A nanobody against the preprotein translocase subunit YajC

The starting design was a nanobody of 124 residues, set against YajC from a Clostridia bacterium, possibly a single domain of that protein. All structures and outcomes here are computed predictions, and none has been tested at the bench.

Target: MYFTVVRPQQKMRKERQEMLDNLKVGDKIVTIGGIYGKITTLKEDVMQLEVAPNMVLKMQRAAVSFVEVDEKKEKQKEK

Starting nanobody: QVQLQESGGGLVQAGGSLRLSCAASGRILSRYPVGWFRQAPGKEREFVAAIRYNGGSTYDADSVKGRFAISRDNAKNTVYLQMNSLKPEDTAVYYCAALRFTQLSEDEPFYAYWGQGTQVTVSS

Backbone model:
Amino acid sequence: MYFTVVRPQQKMRKERQEMLDNLKVGDKIVTIGGIYGKITTLKEDVMQLEVAPNMVLKMQRAAVSFVEVDEKKEKQKEK
Amino acid sequence: QVQLQESGGGLVQAGGSLRLSCAASGRILSRYPVGWFRQAPGKEREFVAAIRYNGGSTYDADSVKGRFAISRDNAKNTVYLQMNSLKPEDTAVYYCAALRFTQLSEDEPFYAYWGQGTQVTVSS
Repeated sequence: MYFTVVRPQQKMRKERQEMLDNLKVGDKIVTIGGIYGKITTLKEDVMQLEVAPNMVLKMQRAAVSFVEVDEKKEKQKEK
Repeated sequence: QVQLQESGGGLVQAGGSLRLSCAASGRILSRYPVGWFRQAPGKEREFVAAIRYNGGSTYDADSVKGRFAISRDNAKNTVYLQMNSLKPEDTAVYYCAALRFTQLSEDEPFYAYWGQGTQVTVSS
């Protein structure tokens, strides 16, 4: 992903840091290792990630690779 | 689910300008990062530009840097590609697409929804 869109490296580093800073509880994410999950707790350097019902992993905050667009949040803000 | 529709393509002389629009029906486009791609005859489709969902950050391919500007109007559920100083090599079908993830990417497999394309022809 980054090897084809990186330019300049300062901008990409800023965007990654911005993504990490904007993480919130409830976000659905994909880890660097390819594990999907939902953030259940979030601290400065660590998070808890629910990867299956009642299965929560303690992970580094920096292990987040992607944040999924919330396609199902429409019902909370329905007109 | 999300249907994207490009508009604003057409024939323009070199040095001219066009503004492409990308609109969505059935869903709120403002939740998605949006990218533009283009495909010239006989070439592979290439990344042009992308914009984050909140309009803050944009990325441009080197070939269009300084000439094209991507923007969005989330109240109108629309993304724009302003193309200035057009060159014959900009001739292509232009596609808009929405990313599945919140981060920008030029990798096509990360784009979940695509428009049908709009032709831009730049004559010398």

Residues are numbered sequentially along each chain, without an antibody scheme. The binder's CDR3 lay along a target strand and the loop after it, where binder R100 and T102 made backbone hydrogen bonds with target V69 and V67. Binder F101 rested on target V30, F66, V67 and E68, and binder Q103 and F110 also touched F66. On one side, binder R52, Y59 and L104 met a target helix at E18, K11 and E15, respectively. On the other, binder Y32 and Y113 reached target E71.

Each step made one or two swaps in the binder and was compared with the reference, the best design up to that point.

The first step paired Y32W with F101N, which appeared detrimental to predicted binding. Binder Y32 had lain against target V69 and E71, and F101 against the largely nonpolar patch around V30 and F66. The variant could not be placed reliably on the target. A small polar asparagine may have suited that patch poorly, but the bulkier tryptophan could also have been responsible.

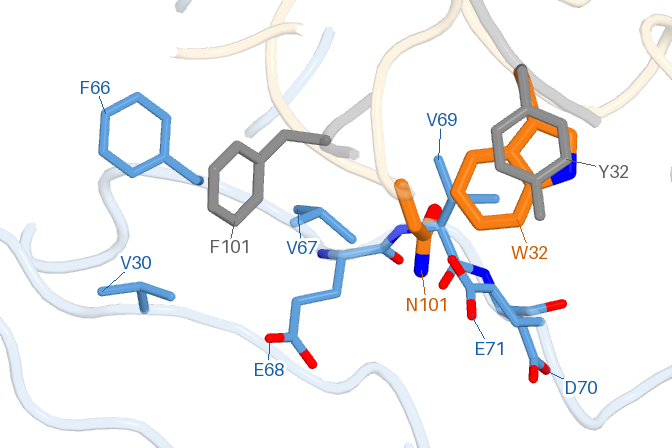
F101N and Y32W overlaid on the earlier pose near target V30 and F66 to E71, with old side chains gray, new ones orange and target residues blue. Throughout, dashed lines are the polar contacts of just the one model drawn; the description keeps to bonds found in a majority of the models.

R100Y, in CDR3, presumably made the binder inferior to the reference, and its position on the target became uncertain. The arginine had bonded to target V69 through its backbone, which tyrosine could also do, so that contact did not explain the result. Losing a positive charge near an acidic stretch of the target may have mattered.

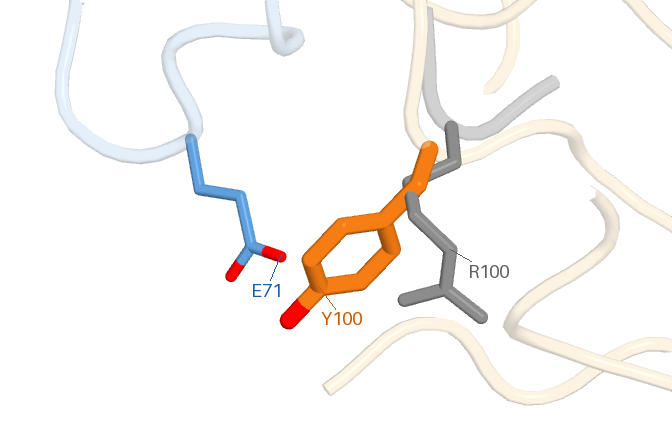
R100Y beside target E71.

Y59W, in CDR2, likely favored complex formation. The tyrosine had leaned on target K11, while the tryptophan covered both K11 and E15, one helical turn apart. Its broader ring plausibly made better use of the nonpolar stems of these charged side chains. The variant became the reference.

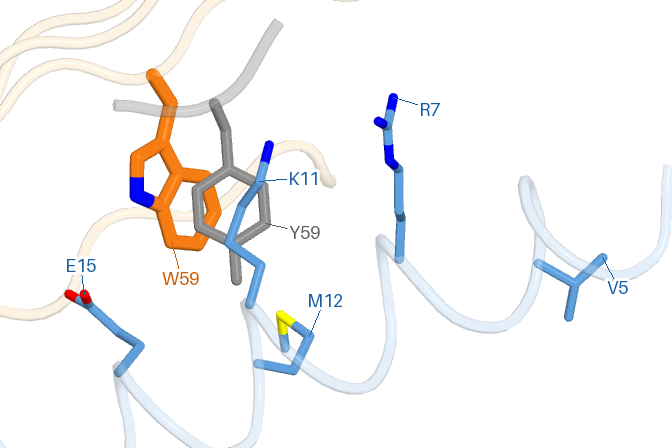
Y59W with target V5, R7, K11, M12 and E15.

For T102Y, in CDR3, the predicted verdict was an improved binder. Threonine had touched target V67 and bonded to its backbone. Tyrosine kept both contacts, spread over E68 and V69, and added a hydrogen bond to the backbone of D70, suggesting that a long ring with a polar tip suited this loop.

The pose also shifted. Binder R31 reached target E74, though close to the like charge of K77, and binder S57 bonded to target E15. Binder W59 lost its helix contacts, and Y32 no longer lay against target E71. The new reference carried both Y59W and T102Y.

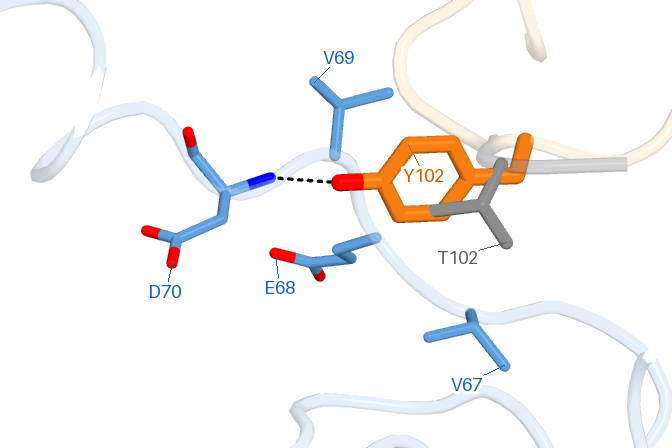
T102Y along target V67, E68, V69 and D70.

With Y102I, the complex was expected to form much less readily. Isoleucine preserved the backbone bond to target V67 and the packing on V67 and V69, but gave up E68 and the bond to D70. Binder R31 also lost target E74, and binder Y113 its bond to target E71. Binder W59 returned to the helix without making up the difference. Nonpolar bulk alone apparently could not replace the tyrosine.

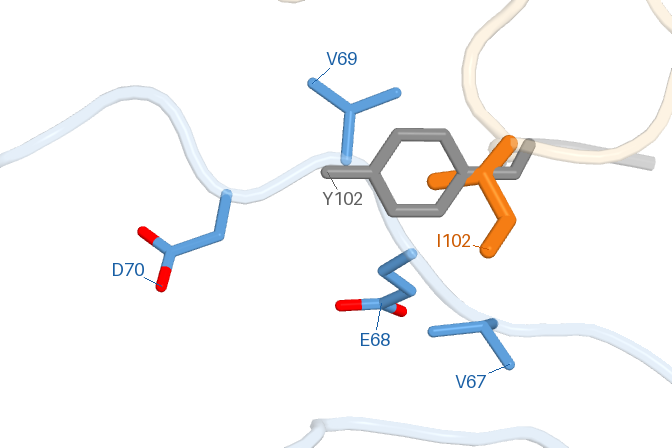
Y102I along target V67, E68, V69 and D70.

The computed effect of F110W, in CDR3, was strongly unfavorable. The phenylalanine had rested on target F66, whereas the tryptophan variant had no dependable placement. The larger ring may have been hard to accommodate there.

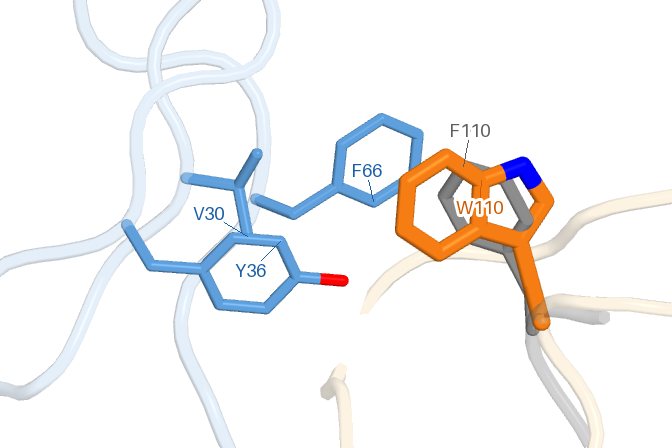
F110W overlaid on the earlier pose near target V30, Y36 and F66.

I28T, in CDR1, appeared inconsequential for predicted binding. Isoleucine had touched target E74 and bonded to it through its backbone, while threonine made no lasting contact. Binder R31 also ceased to sit near target K77. Either the lost contacts mattered little or relief of that repulsion offset them. The reference kept I28.

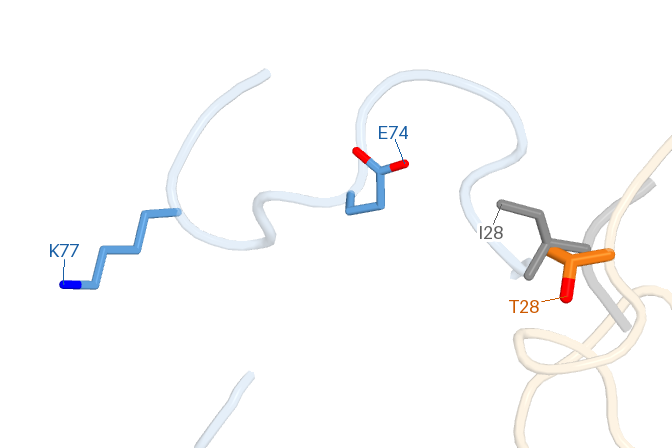
I28T near target E74 and K77.

Together, G56T and Y113L presumably made the binder far inferior to the reference, leaving its placement unresolved. Binder G56, in CDR2, had offered a backbone hydrogen bond to target K11, and Y113, in CDR3, had bonded to target E71. A branched threonine can strain a turn built on glycine, and leucine has no hydroxyl to offer, but the two effects could not be separated.

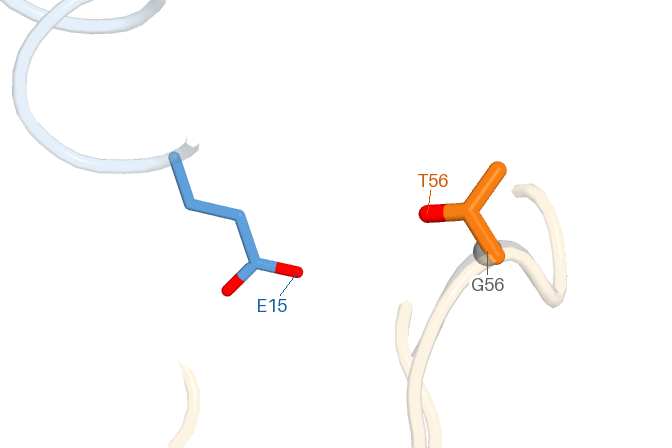
G56T overlaid on the earlier pose near target E15.

Y32F with F110R likely disfavored complex formation. In the reference, binder Y32 touched target V69 and hydrogen bonded to E71 and E74. Phenylalanine lay against V69 and E71 but, lacking the hydroxyl, made neither bond. Binder R110 still touched target F66, though with a flexible, charged side chain in place of a ring. Either change could have accounted for the decline.

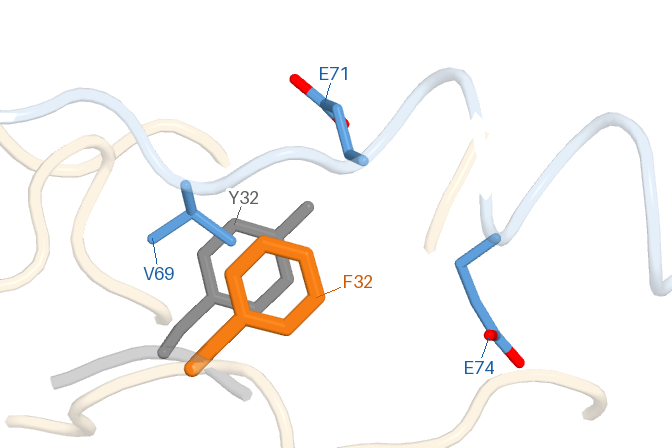
Y32F with target V69, E71 and E74.

For F101L, the predicted verdict was a severely impaired binder. The phenylalanine had spanned target V30, F66, V67 and E68, and with leucine no trustworthy arrangement emerged. Since leucine is also nonpolar, the patch seemed to need the size and flat face of the ring.

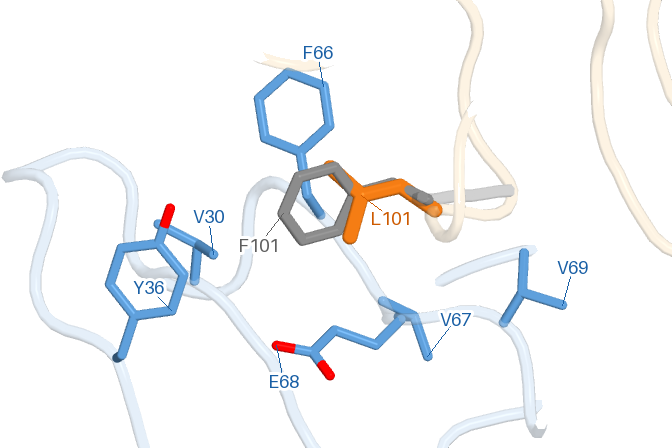
F101L overlaid on the earlier pose near target V30, Y36 and F66 to V69.

After F110I, the complex was expected to form less readily. Isoleucine still touched target F66, but binder Y113 lost its bond to target E71, and binder R31 was no longer near target K77. A branched side chain probably matched the face of F66 less well than a ring did.

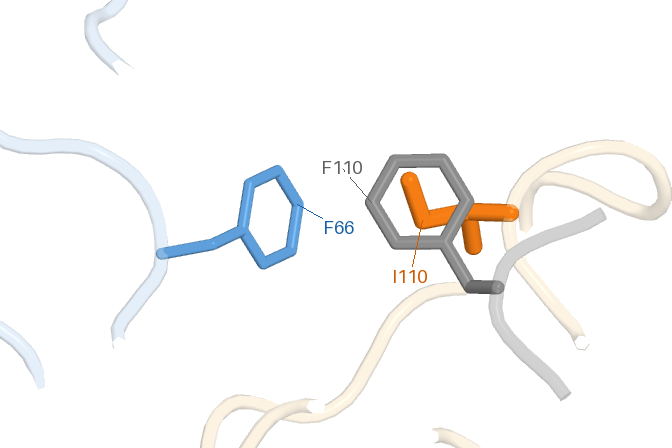
F110I beside target F66.

The computed effect of Y32R with Y53R was favorable. In CDR1, R32 kept the contact with target V69 and replaced the tyrosine's hydrogen bonds with a salt bridge to E71. In CDR2, where Y53 had made no lasting contact, R53 formed a salt bridge to target E74, despite lying near K77. Binder R31 gained salt bridges to target E71 and E78 and touched K75, while binder Y113 lost its bond to E71.

Positive charge plausibly complemented this row of helical glutamates, although neither swap could be credited alone. Both were carried into the new reference.

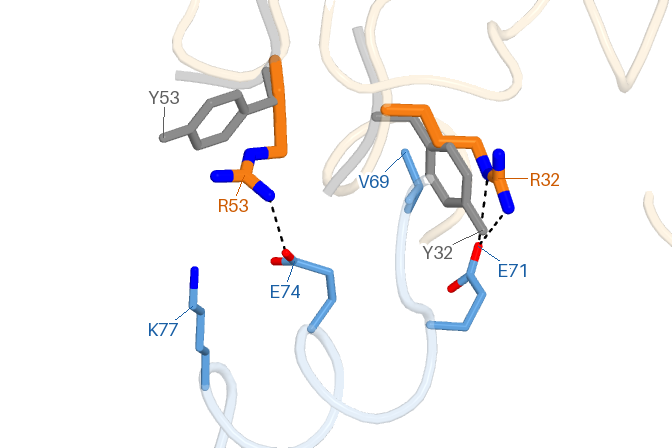
Y32R and Y53R with target V69, E71, E74 and K77.

F110I, tried on this reference, again appeared detrimental to predicted binding. Where phenylalanine had sat against target F66, isoleucine now only grazed it. The added salt bridges apparently had not removed the preference for a ring here.

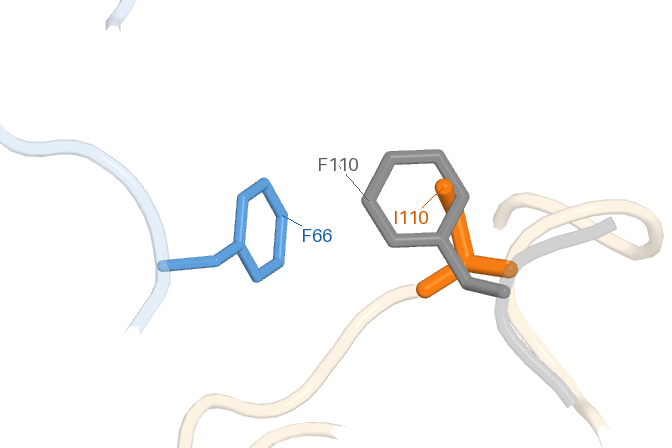
F110I and target F66.

Y102L with F110W presumably left the binder far inferior to the reference, and the complex could not be modelled with confidence. Binder Y102 had by then covered target V67 to V69 and E74, with hydrogen bonds to V67, D70 and E74. Leucine lacked its reach and hydroxyl. However, F110W, over target F66, had already fared badly alone, so the leucine's share was unknown.

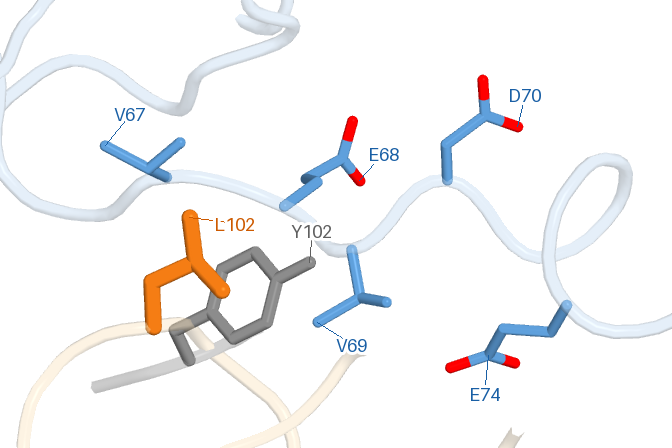
Y102L with target V67 to D70 and E74.

F101L, repeated with the arginines in place, likely disfavored complex formation strongly. The ring's contacts with target V30 and F66 to E68 again gave way to an uncertain placement. Charge pairing elsewhere did not seem able to substitute for this packing.

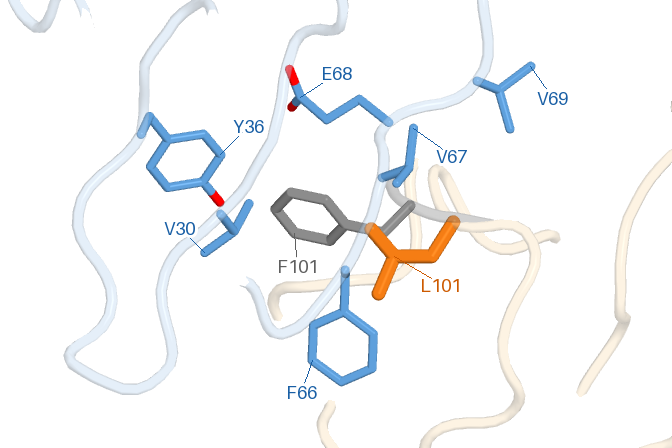
F101L overlaid on the earlier pose near target V30, Y36 and F66 to V69.

For G56S, the predicted verdict was an equivalent binder. The glycine's backbone bond to target K11 dwindled to a glancing contact with serine, so that bond seemed dispensable, and a small side chain was tolerated. The reference kept G56.

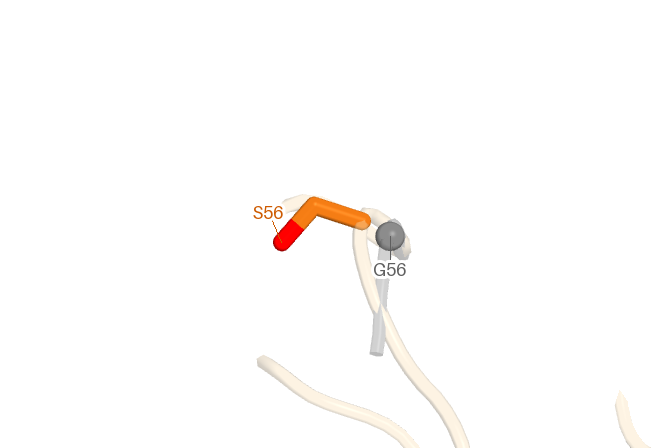
G56S, with no target residue close enough to be drawn.

The best design overall carried Y32R, Y53R, Y59W and T102Y. It was predicted to be far better than the start, with a confidently modelled interface.

Final nanobody: QVQLQESGGGLVQAGGSLRLSCAASGRILSRRPVGWFRQAPGKEREFVAAIRRNGGSTWDADSVKGRFAISRDNAKNTVYLQMNSLKPEDTAVYYCAALRFYQLSEDEPFYAYWGQGTQVTVSS

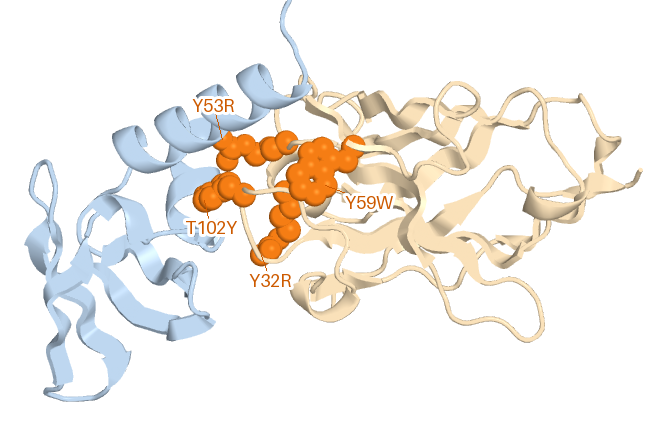
The whole final complex, with the target pale blue, the binder pale orange and side chains that differ from the start as orange spheres.

The predictions favored a binder that paired its CDR3 backbone with target V67 and V69 and covered the neighboring surface with aromatic rings. That meant phenylalanine at binder 101 over target V30 and F66, phenylalanine at binder 110 against F66, and tyrosine at binder 102, reaching target D70 and E74. They also favored arginines facing target E71, E74 and E78, supplied by binder 27, 31, 32 and 53, with 32 and 53 tested only as a pair. Binder R52 and S57 held target E15. Tryptophan at binder 59 helped when introduced but made no steady contact in the final complex, and positions 28 and 56 tolerated threonine and serine, respectively.

The swaps to avoid, by these predictions, were leucine at 101, isoleucine at 102, tyrosine in place of R100, and either isoleucine or the larger tryptophan at 110.